The binder covered a surface of a NIPSNAP domain-containing protein from Candidatus Thorarchaeota where helices lie beside strands and aromatic side chains mix with charged ones. Every structure and outcome described here was a prediction, and none was tested by experiment.

Target sequence: MAIYMLYRTKSKDEKSGELNELREEFEGIYKKYKVNIIGFWETADDPSEVYYISKYEDEADYKSTTDQLRSDERYAELTKKLEEVRLDFQAVKLTPLWIPE

Starting design, an 88-residue minibinder: SKERERLASRAKDQIYAYYAQSGEPTKEKLRIFAMKLAEMAPDPLEVLEIALEVAKEMLKESKNEKERKFLKLLIEVLKELIEEYKAQ

The predicted pose of the binder on its target:
């Protein structure tokens, strides 16, 4: 059963530029490991707050992908930088009720 | 209880997601995460105790050394926070 992870990340207002630069760097890594990113959005009037959704085929795919990312040295560097600017992190595991075609 | 089971499931999902999306967080960062997690319900102490139980079970089942290291530090932080709330 497909799993959708909805993530929220909030930085300090003055760090929104750094957050956006990190987002661009993470995109390259997600492409490298073929992580199915549905999208990245910023809150319409708050660039220090971003939401993103990743899709996994099932729980095993989610765990395997996590293991691959956590073994990547660049990913480790980027997550350390992210922790320096991030104030809040939240996540919700979602299962679909309806996804339009 | 059904509410306790819901809280445990949500705590597990958030703990694993934070592990997946974090570097090697300091104890200070883990405290912030845990305090935010405790906001899931009106009684923060109850949430922290559930999260501690969940983290211990996750550690028992984990074979990944990075995940185990993260969980050990989180368990330490959760124990400290629980004692702080009990002292209030």
């Amino acid at each position: 059963m497909a799993i959708y992870m909805l993530y929220r990340t909030k930085s300090k207002d003055e760090k929104s530029g750094e957050l956006n630069e990190l987002r661009e760097e993470f995109e390259g890594i997600y492409k490298k490991y073929k992580v199915n990113i549905i999208g990245f959005w910023e809150t319409a009037d708050d660039p220090s707050e971003v939401y993103y959704i990743s899709k996994y085929e099932d729980e095993a795919d989610y765990k395997s992908t996590t293991d691959q990312l956590r073994s990547d040295e660049r990913y480790a560097e980027l997550t350390k930088k992210l922790e320096e600017v991030r104030l809040d992190f939240q996540a919700v595991k979602l299962t679909p009720l309806w996804i339009p075609e | 209880s059904k509410e306790r089971e819901r809280l445990a499931s949500r705590a597990k999902d958030q703990i694993y997601a934070y592990y997946a999306q974090s570097g090697e967080p300091t104890k200070e960062k883990l405290r912030i995460f845990a305090m935010k997690l405790a906001e899931m319900a009106p009684d923060p102490l109850e949430v922290l105790e559930i999260a501690l139980e969940v983290a211990k079970e996750m550690l028992k089942e984990s074979k990944n050394e990075k995940e185990r290291k993260f969980l050990k530090l989180l368990i330490e932080v959760l124990k400290e926070l629980i004692e702080e709330y009990k002292a209030q």

The binder's first helix made most of the initial contacts, reaching the target's helices at Tyr62 and Thr66 and its strands at Tyr7, Tyr52 and Phe89. Each variant was made from, and compared with, the best design so far, called the parent sequence. All mutations were in the binder.

## Variant 1

Asparagine in place of Ala17, glycine in place of Ala20 and isoleucine in place of Glu24 were predicted to diminish binding greatly. The alanines had rested against the target's Phe89 and Thr66, respectively. The variant could not be placed reliably, so no new contacts explain the loss, though glycine may have destabilized the first helix.

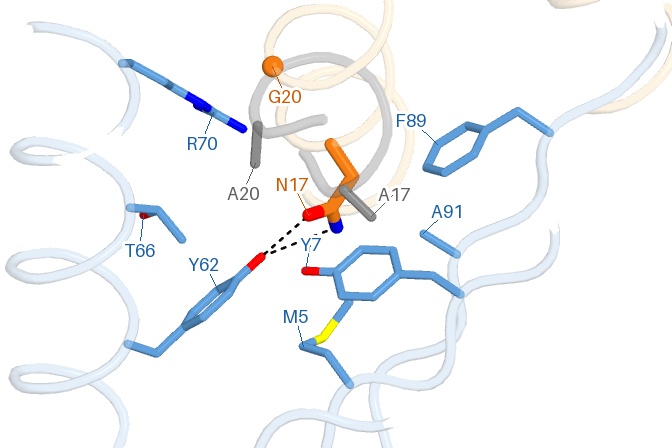
Asparagine and glycine (orange) replace Ala17 and Ala20 (gray) near target Tyr7, Thr66 and Phe89 (blue). These views use one predicted model apiece and draw its polar contacts as dashes; only those that persist from model to model count as bonds in the text.

## Variant 2

With histidine in place of Lys29 and serine in place of Lys36, computed binding went up. In the second helix, His29 leaned on target Glu83, where lysine had hydrogen-bonded to the backbone. Ser36 exchanged a salt bridge with target Asp88 for hydrogen bonds to that residue and target Gln90. Both mutations were carried forward.

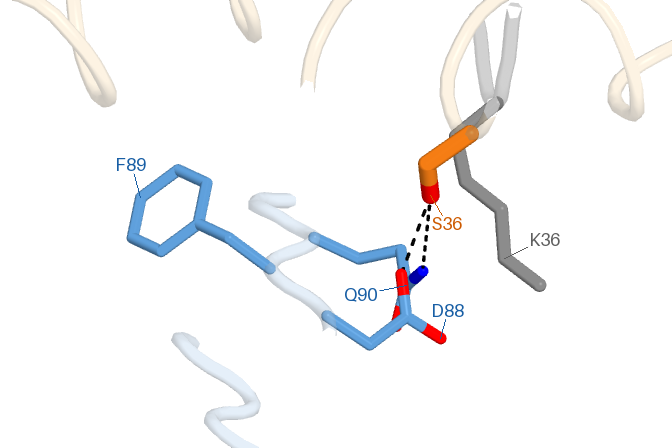
Serine replaces Lys36 beside target Asp88, Phe89 and Gln90.

## Variant 3

Serine in place of Gln14 and aspartate in place of Tyr18 were expected to make a weaker binder. Ser14 gained a hydrogen bond to the backbone of target Ala91, and Asp18 formed a salt bridge with target Arg86, where tyrosine had packed. However, binder Gln21 lost its packing against target Tyr7 and Tyr52, which may have outweighed these gains.

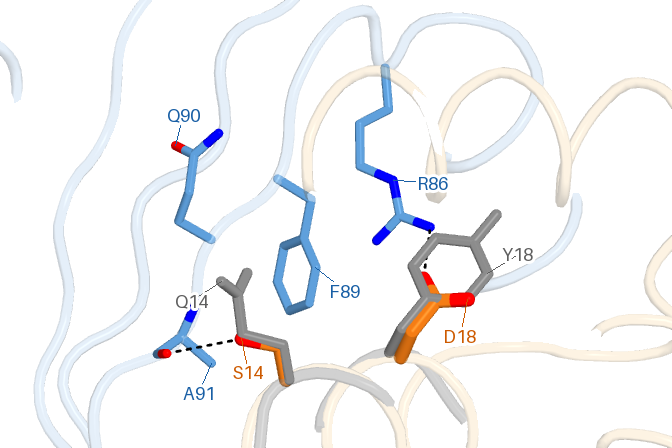
Aspartate and serine replace Tyr18 and Gln14 near target Arg86, Phe89 and Ala91.

## Variant 4

Lysine in place of Tyr16, glutamate in place of Pro25 and methionine in place of Phe33 were predicted to be severely damaging. No dependable bound arrangement emerged. Of the replaced residues, only Tyr16 had made substantial contact, with target Tyr62, Lys63 and Thr66, making its loss a plausible cause.

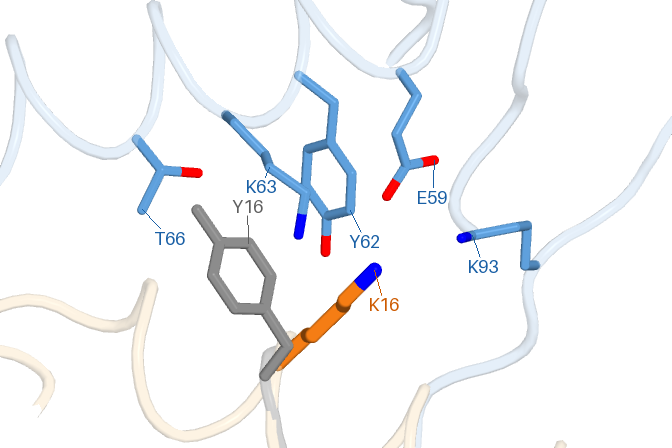
Lysine replaces Tyr16, overlaid on the parent's pose, near target Tyr62, Lys63 and Thr66.

## Variant 5

Asparagine in place of Gln14 was predicted to boost binding. Glutamine had only grazed the target strand, whereas asparagine, one carbon shorter, packed against target Ala91 and hydrogen-bonded to its backbone. The shorter side chain probably positioned the same amide group better. Asn14 joined the parent sequence.

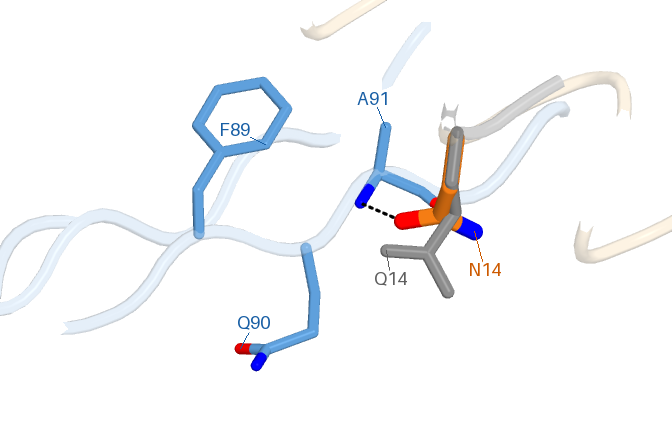
Asparagine replaces Gln14 beside target Phe89, Gln90 and Ala91.

## Variant 6

With valine in place of Gly23, leucine in place of Met40 and aspartate in place of Lys66, computed binding rose. Val23, in the loop after the first helix, added a nonpolar side chain against target Arg70, Tyr75 and Ala76. Asp66, in the fourth helix, replaced a like charge near target Arg70 with a salt bridge. Position 40 made no lasting contact either way. All three were kept, their separate contributions unresolved.

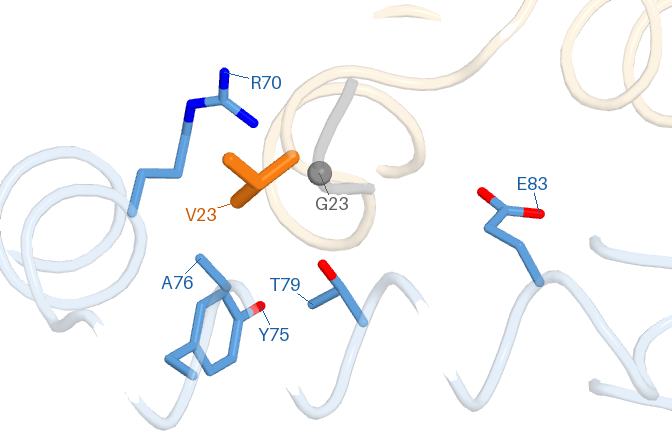
Valine replaces Gly23 near target Arg70, Tyr75 and Ala76.

## Variant 7

Phenylalanine in place of Tyr16, arginine in place of Gln21 and valine in place of Ile32 left predicted binding about the same. Phe16 and Val32 preserved the earlier packing. Arg21 kept glutamine's hydrogen bond to target Tyr52 and added others to target Tyr7, Tyr56 and Tyr75, perhaps offset by the cost of burying a charge. The parent sequence stayed.

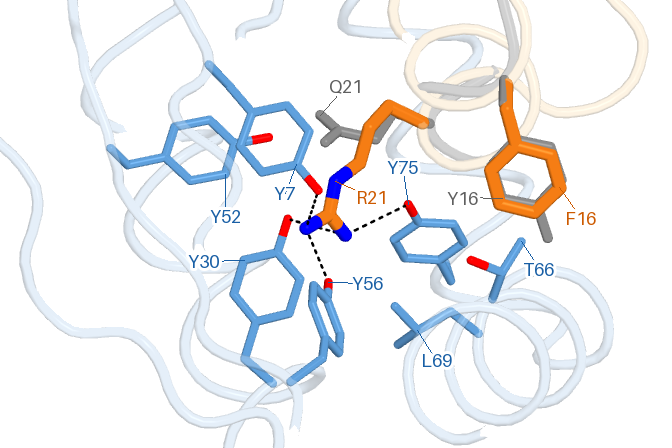
Arginine and phenylalanine replace Gln21 and Tyr16 near target Tyr7, Tyr52, Tyr56 and Thr66.

## Variant 8

Tyrosine in place of Asp13 and lysine in place of Tyr16 were expected to give a much weaker binder. Tyr13 reached target Met5 and Glu59 but gave up the salt bridge to target Lys93. Lys16 paired with target Glu59 while losing the ring's contacts with target Lys63 and Thr66. The new interactions apparently could not replace the old.

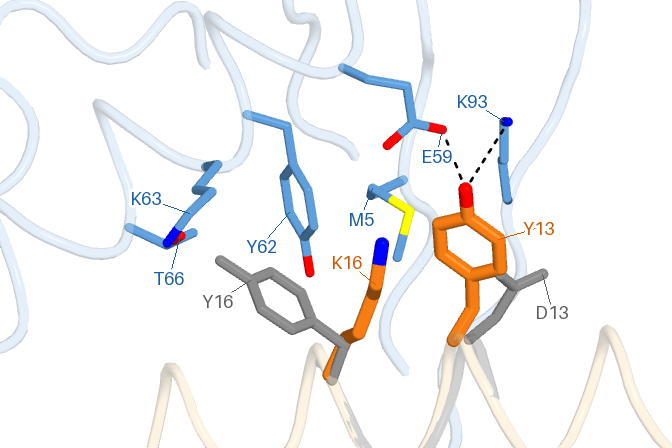
Tyrosine and lysine replace Asp13 and Tyr16 near target Glu59, Tyr62 and Lys93.

## Variant 9

Leucine in place of Ile32 and glutamate in place of the binder's Lys63 were predicted to be tolerated, without gain. Leu32 only brushed target Leu87, where isoleucine had packed, suggesting that this contact mattered little. Binder position 63 had no steady contact before or after. Neither mutation was kept.

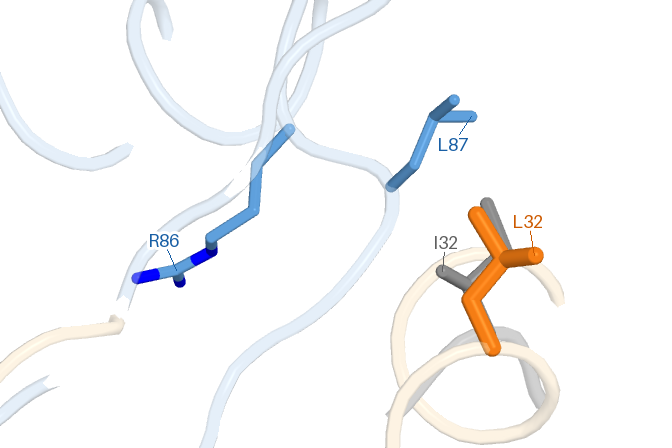
Leucine replaces Ile32 beside target Arg86 and Leu87.

## Variant 10

Proline in place of Tyr18, isoleucine in place of Glu24 and proline in place of Ser36 sent computed binding far down. Tyr18's hydrogen bond to target Glu83 disappeared, as did Glu24's salt bridge to target Lys80 and Ser36's bonds to target Asp88 and Phe89. Proline lacks a backbone amide hydrogen, so both helices may also have been distorted.

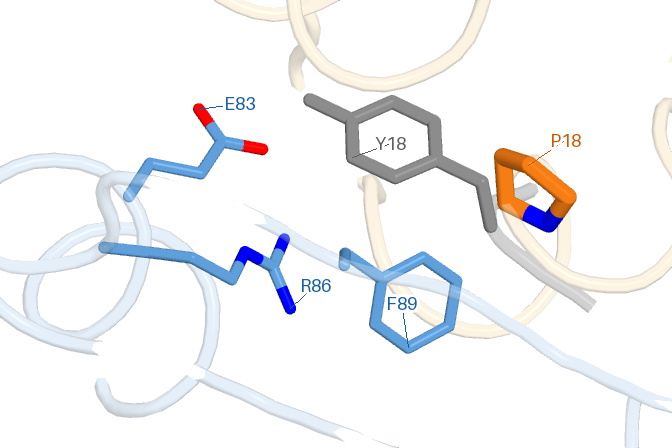
Proline replaces Tyr18 near target Glu83, Arg86 and Phe89.

## Variant 11

Tyrosine in place of Ala20 and arginine in place of Ser36 were predicted to diminish binding. Tyr20 reached beyond alanine's contacts to target Tyr7 and Tyr62, and Arg36 traded serine's hydrogen bonds for a salt bridge with target Asp88. Yet binder Tyr19, Gln21 and Val23 each lost some packing, as though the bulky ring had displaced its neighbours.

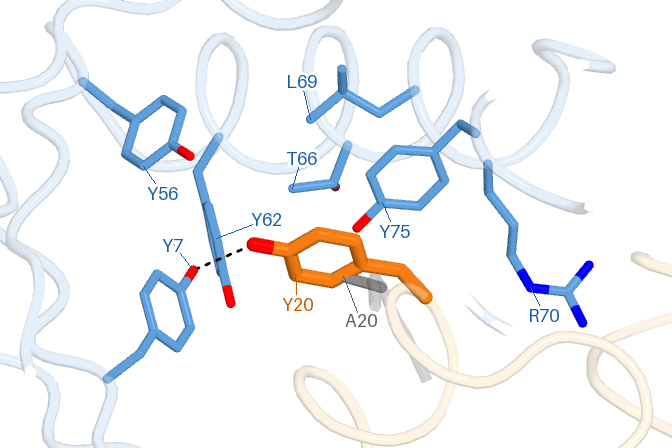
Tyrosine replaces Ala20 among target Tyr7, Tyr62, Thr66 and Tyr75.

## Variant 12

With glutamine in place of Asn14 and glycine in place of Val23, both starting residues, computed binding went down. Position 14 lost its hydrogen bond to target Ala91, and the loop lost its packing against target Arg70, Tyr75 and Ala76. Binder Tyr18 also let go of target Glu83, suggesting effects beyond the mutated sites.

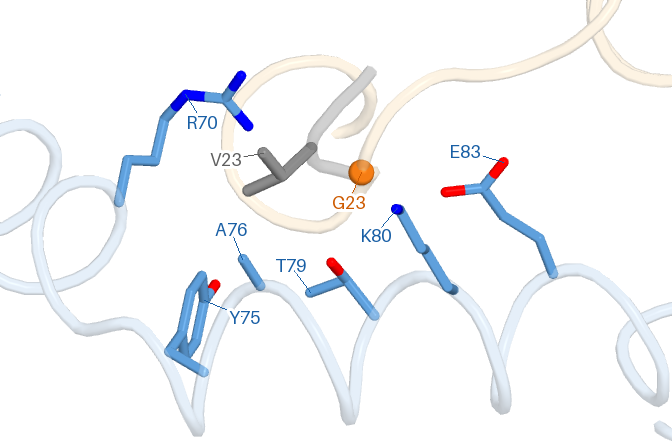
Glycine replaces Val23 near target Arg70, Tyr75 and Ala76.

## Variant 13

Phenylalanine in place of Tyr16, now alone, was predicted to be neutral and was not adopted. The ring still lay against target Tyr62, Lys63 and Thr66, so tyrosine's hydroxyl appeared dispensable.

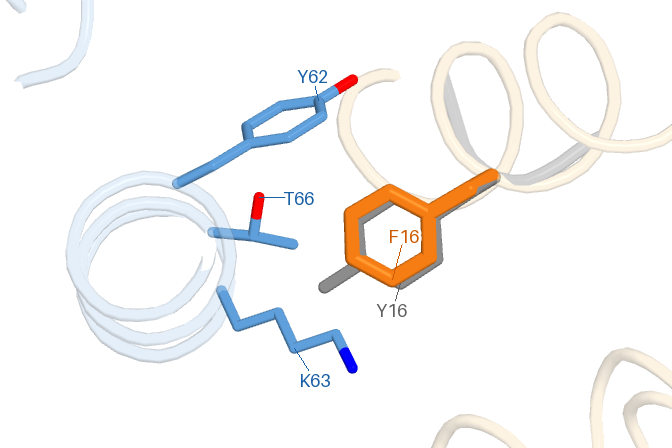
Phenylalanine replaces Tyr16 beside target Tyr62, Lys63 and Thr66.

## Variant 14

Asparagine in place of Tyr16 was expected to yield a weaker binder. The small polar side chain scarcely reached target Tyr62 and lost target Lys63 and Thr66 altogether. Set beside the phenylalanine result, this suggested that the broad ring was what this target helix needed.

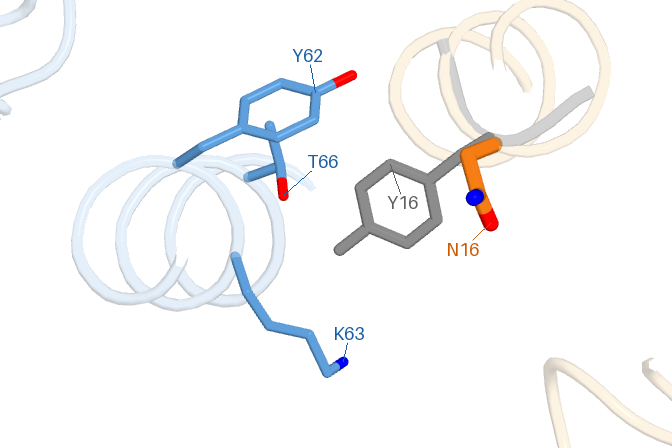
Asparagine replaces Tyr16 beside target Tyr62, Lys63 and Thr66.

## Variant 15

Alanine in place of Val23, lysine in place of His29 and lysine in place of Asp66 were predicted to be damaging. Ala23 touched target Lys80 instead of the patch valine had covered, and Lys66 forfeited the salt bridge to target Arg70. Lys29 turned a hydrogen bond with target Glu84 into a salt bridge, seemingly too little to compensate.

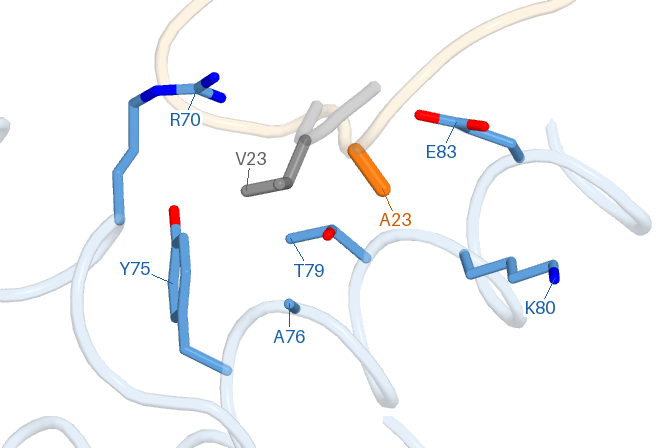
Alanine replaces Val23 near target Arg70, Tyr75 and Lys80.

## Variant 16

With methionine in place of Ala17, methionine in place of Tyr19 and valine in place of Ala20, computed binding fell steeply. Met17 kept alanine's partners, target Tyr7 and Phe89, but Met19 lost tyrosine's packing on target Thr66 and its hydrogen bonds to target Arg70. Val20 added packing against target Arg70 and Tyr75, although extra bulk at binder positions 17 and 20 may have crowded the helix.

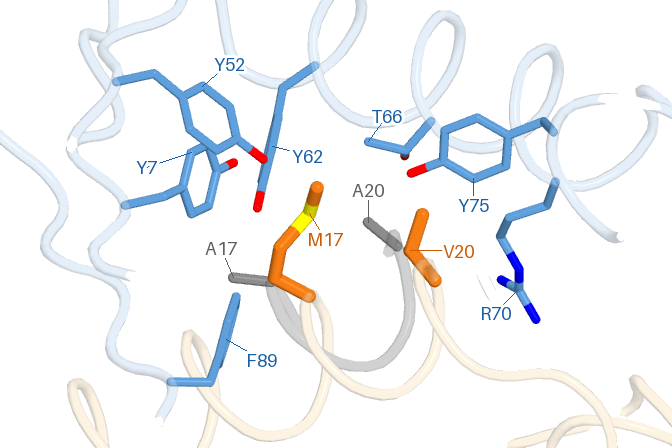
Methionine and valine replace Ala17 and Ala20 near target Tyr7, Thr66 and Phe89.

## Variant 17

Aspartate in place of Glu24 and leucine in place of Glu39 left computed binding essentially unchanged. Asp24 maintained the salt bridge to target Lys80. Leu39 removed a like charge near target Asp88, with no evident benefit, and neither mutation was retained.

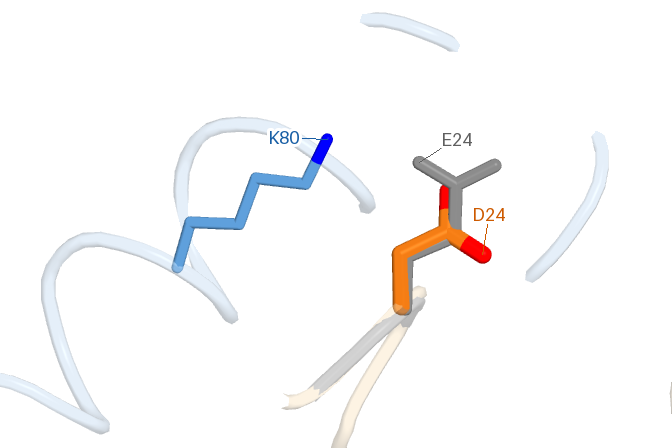
Aspartate replaces Glu24 beside target Lys80.

## What the predictions favor

The best design was variant 6, expected to bind far more strongly than the starting design. It carried Asn14, Val23, His29, Ser36, Leu40 and Asp66.

Final sequence: SKERERLASRAKDNIYAYYAQSVEPTKEHLRIFAMSLAELAPDPLEVLEIALEVAKEMLKESKNEDERKFLKLLIEVLKELIEEYKAQ

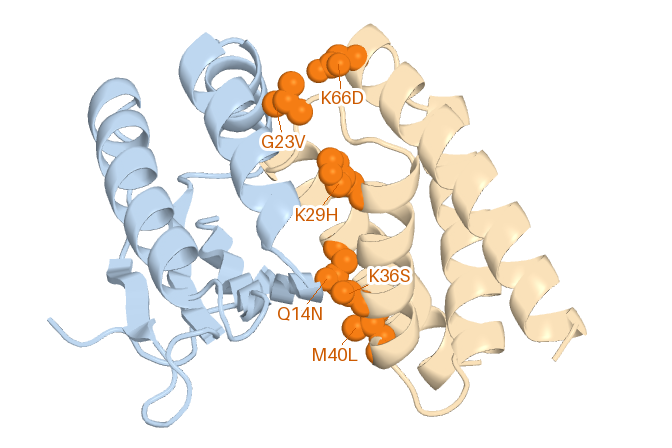
The final complex shows the target in pale blue, the binder in pale orange and side chains changed from the start as orange spheres.

The modelled interface rested mainly on the binder's first helix and the following loop. Single mutations gave the clearest lessons: the predictions favor an aromatic ring at position 16 and asparagine over glutamine at 14.

Less certainly, because these residues changed in groups, they favor aspartate at 13, alanines at 17 and 20, tyrosines at 18 and 19, and valine at 23. Position 21 accepted glutamine or arginine, both able to hydrogen-bond to the target's tyrosines. Around this core, the predictions favor histidine at 29 together with serine at 36, and acidic side chains at 24 and 66 facing target Lys80 and Arg70.

They argue against proline in the contacting helices, glycine or added bulk at the two alanines, and giving up ring packing to gain a salt bridge.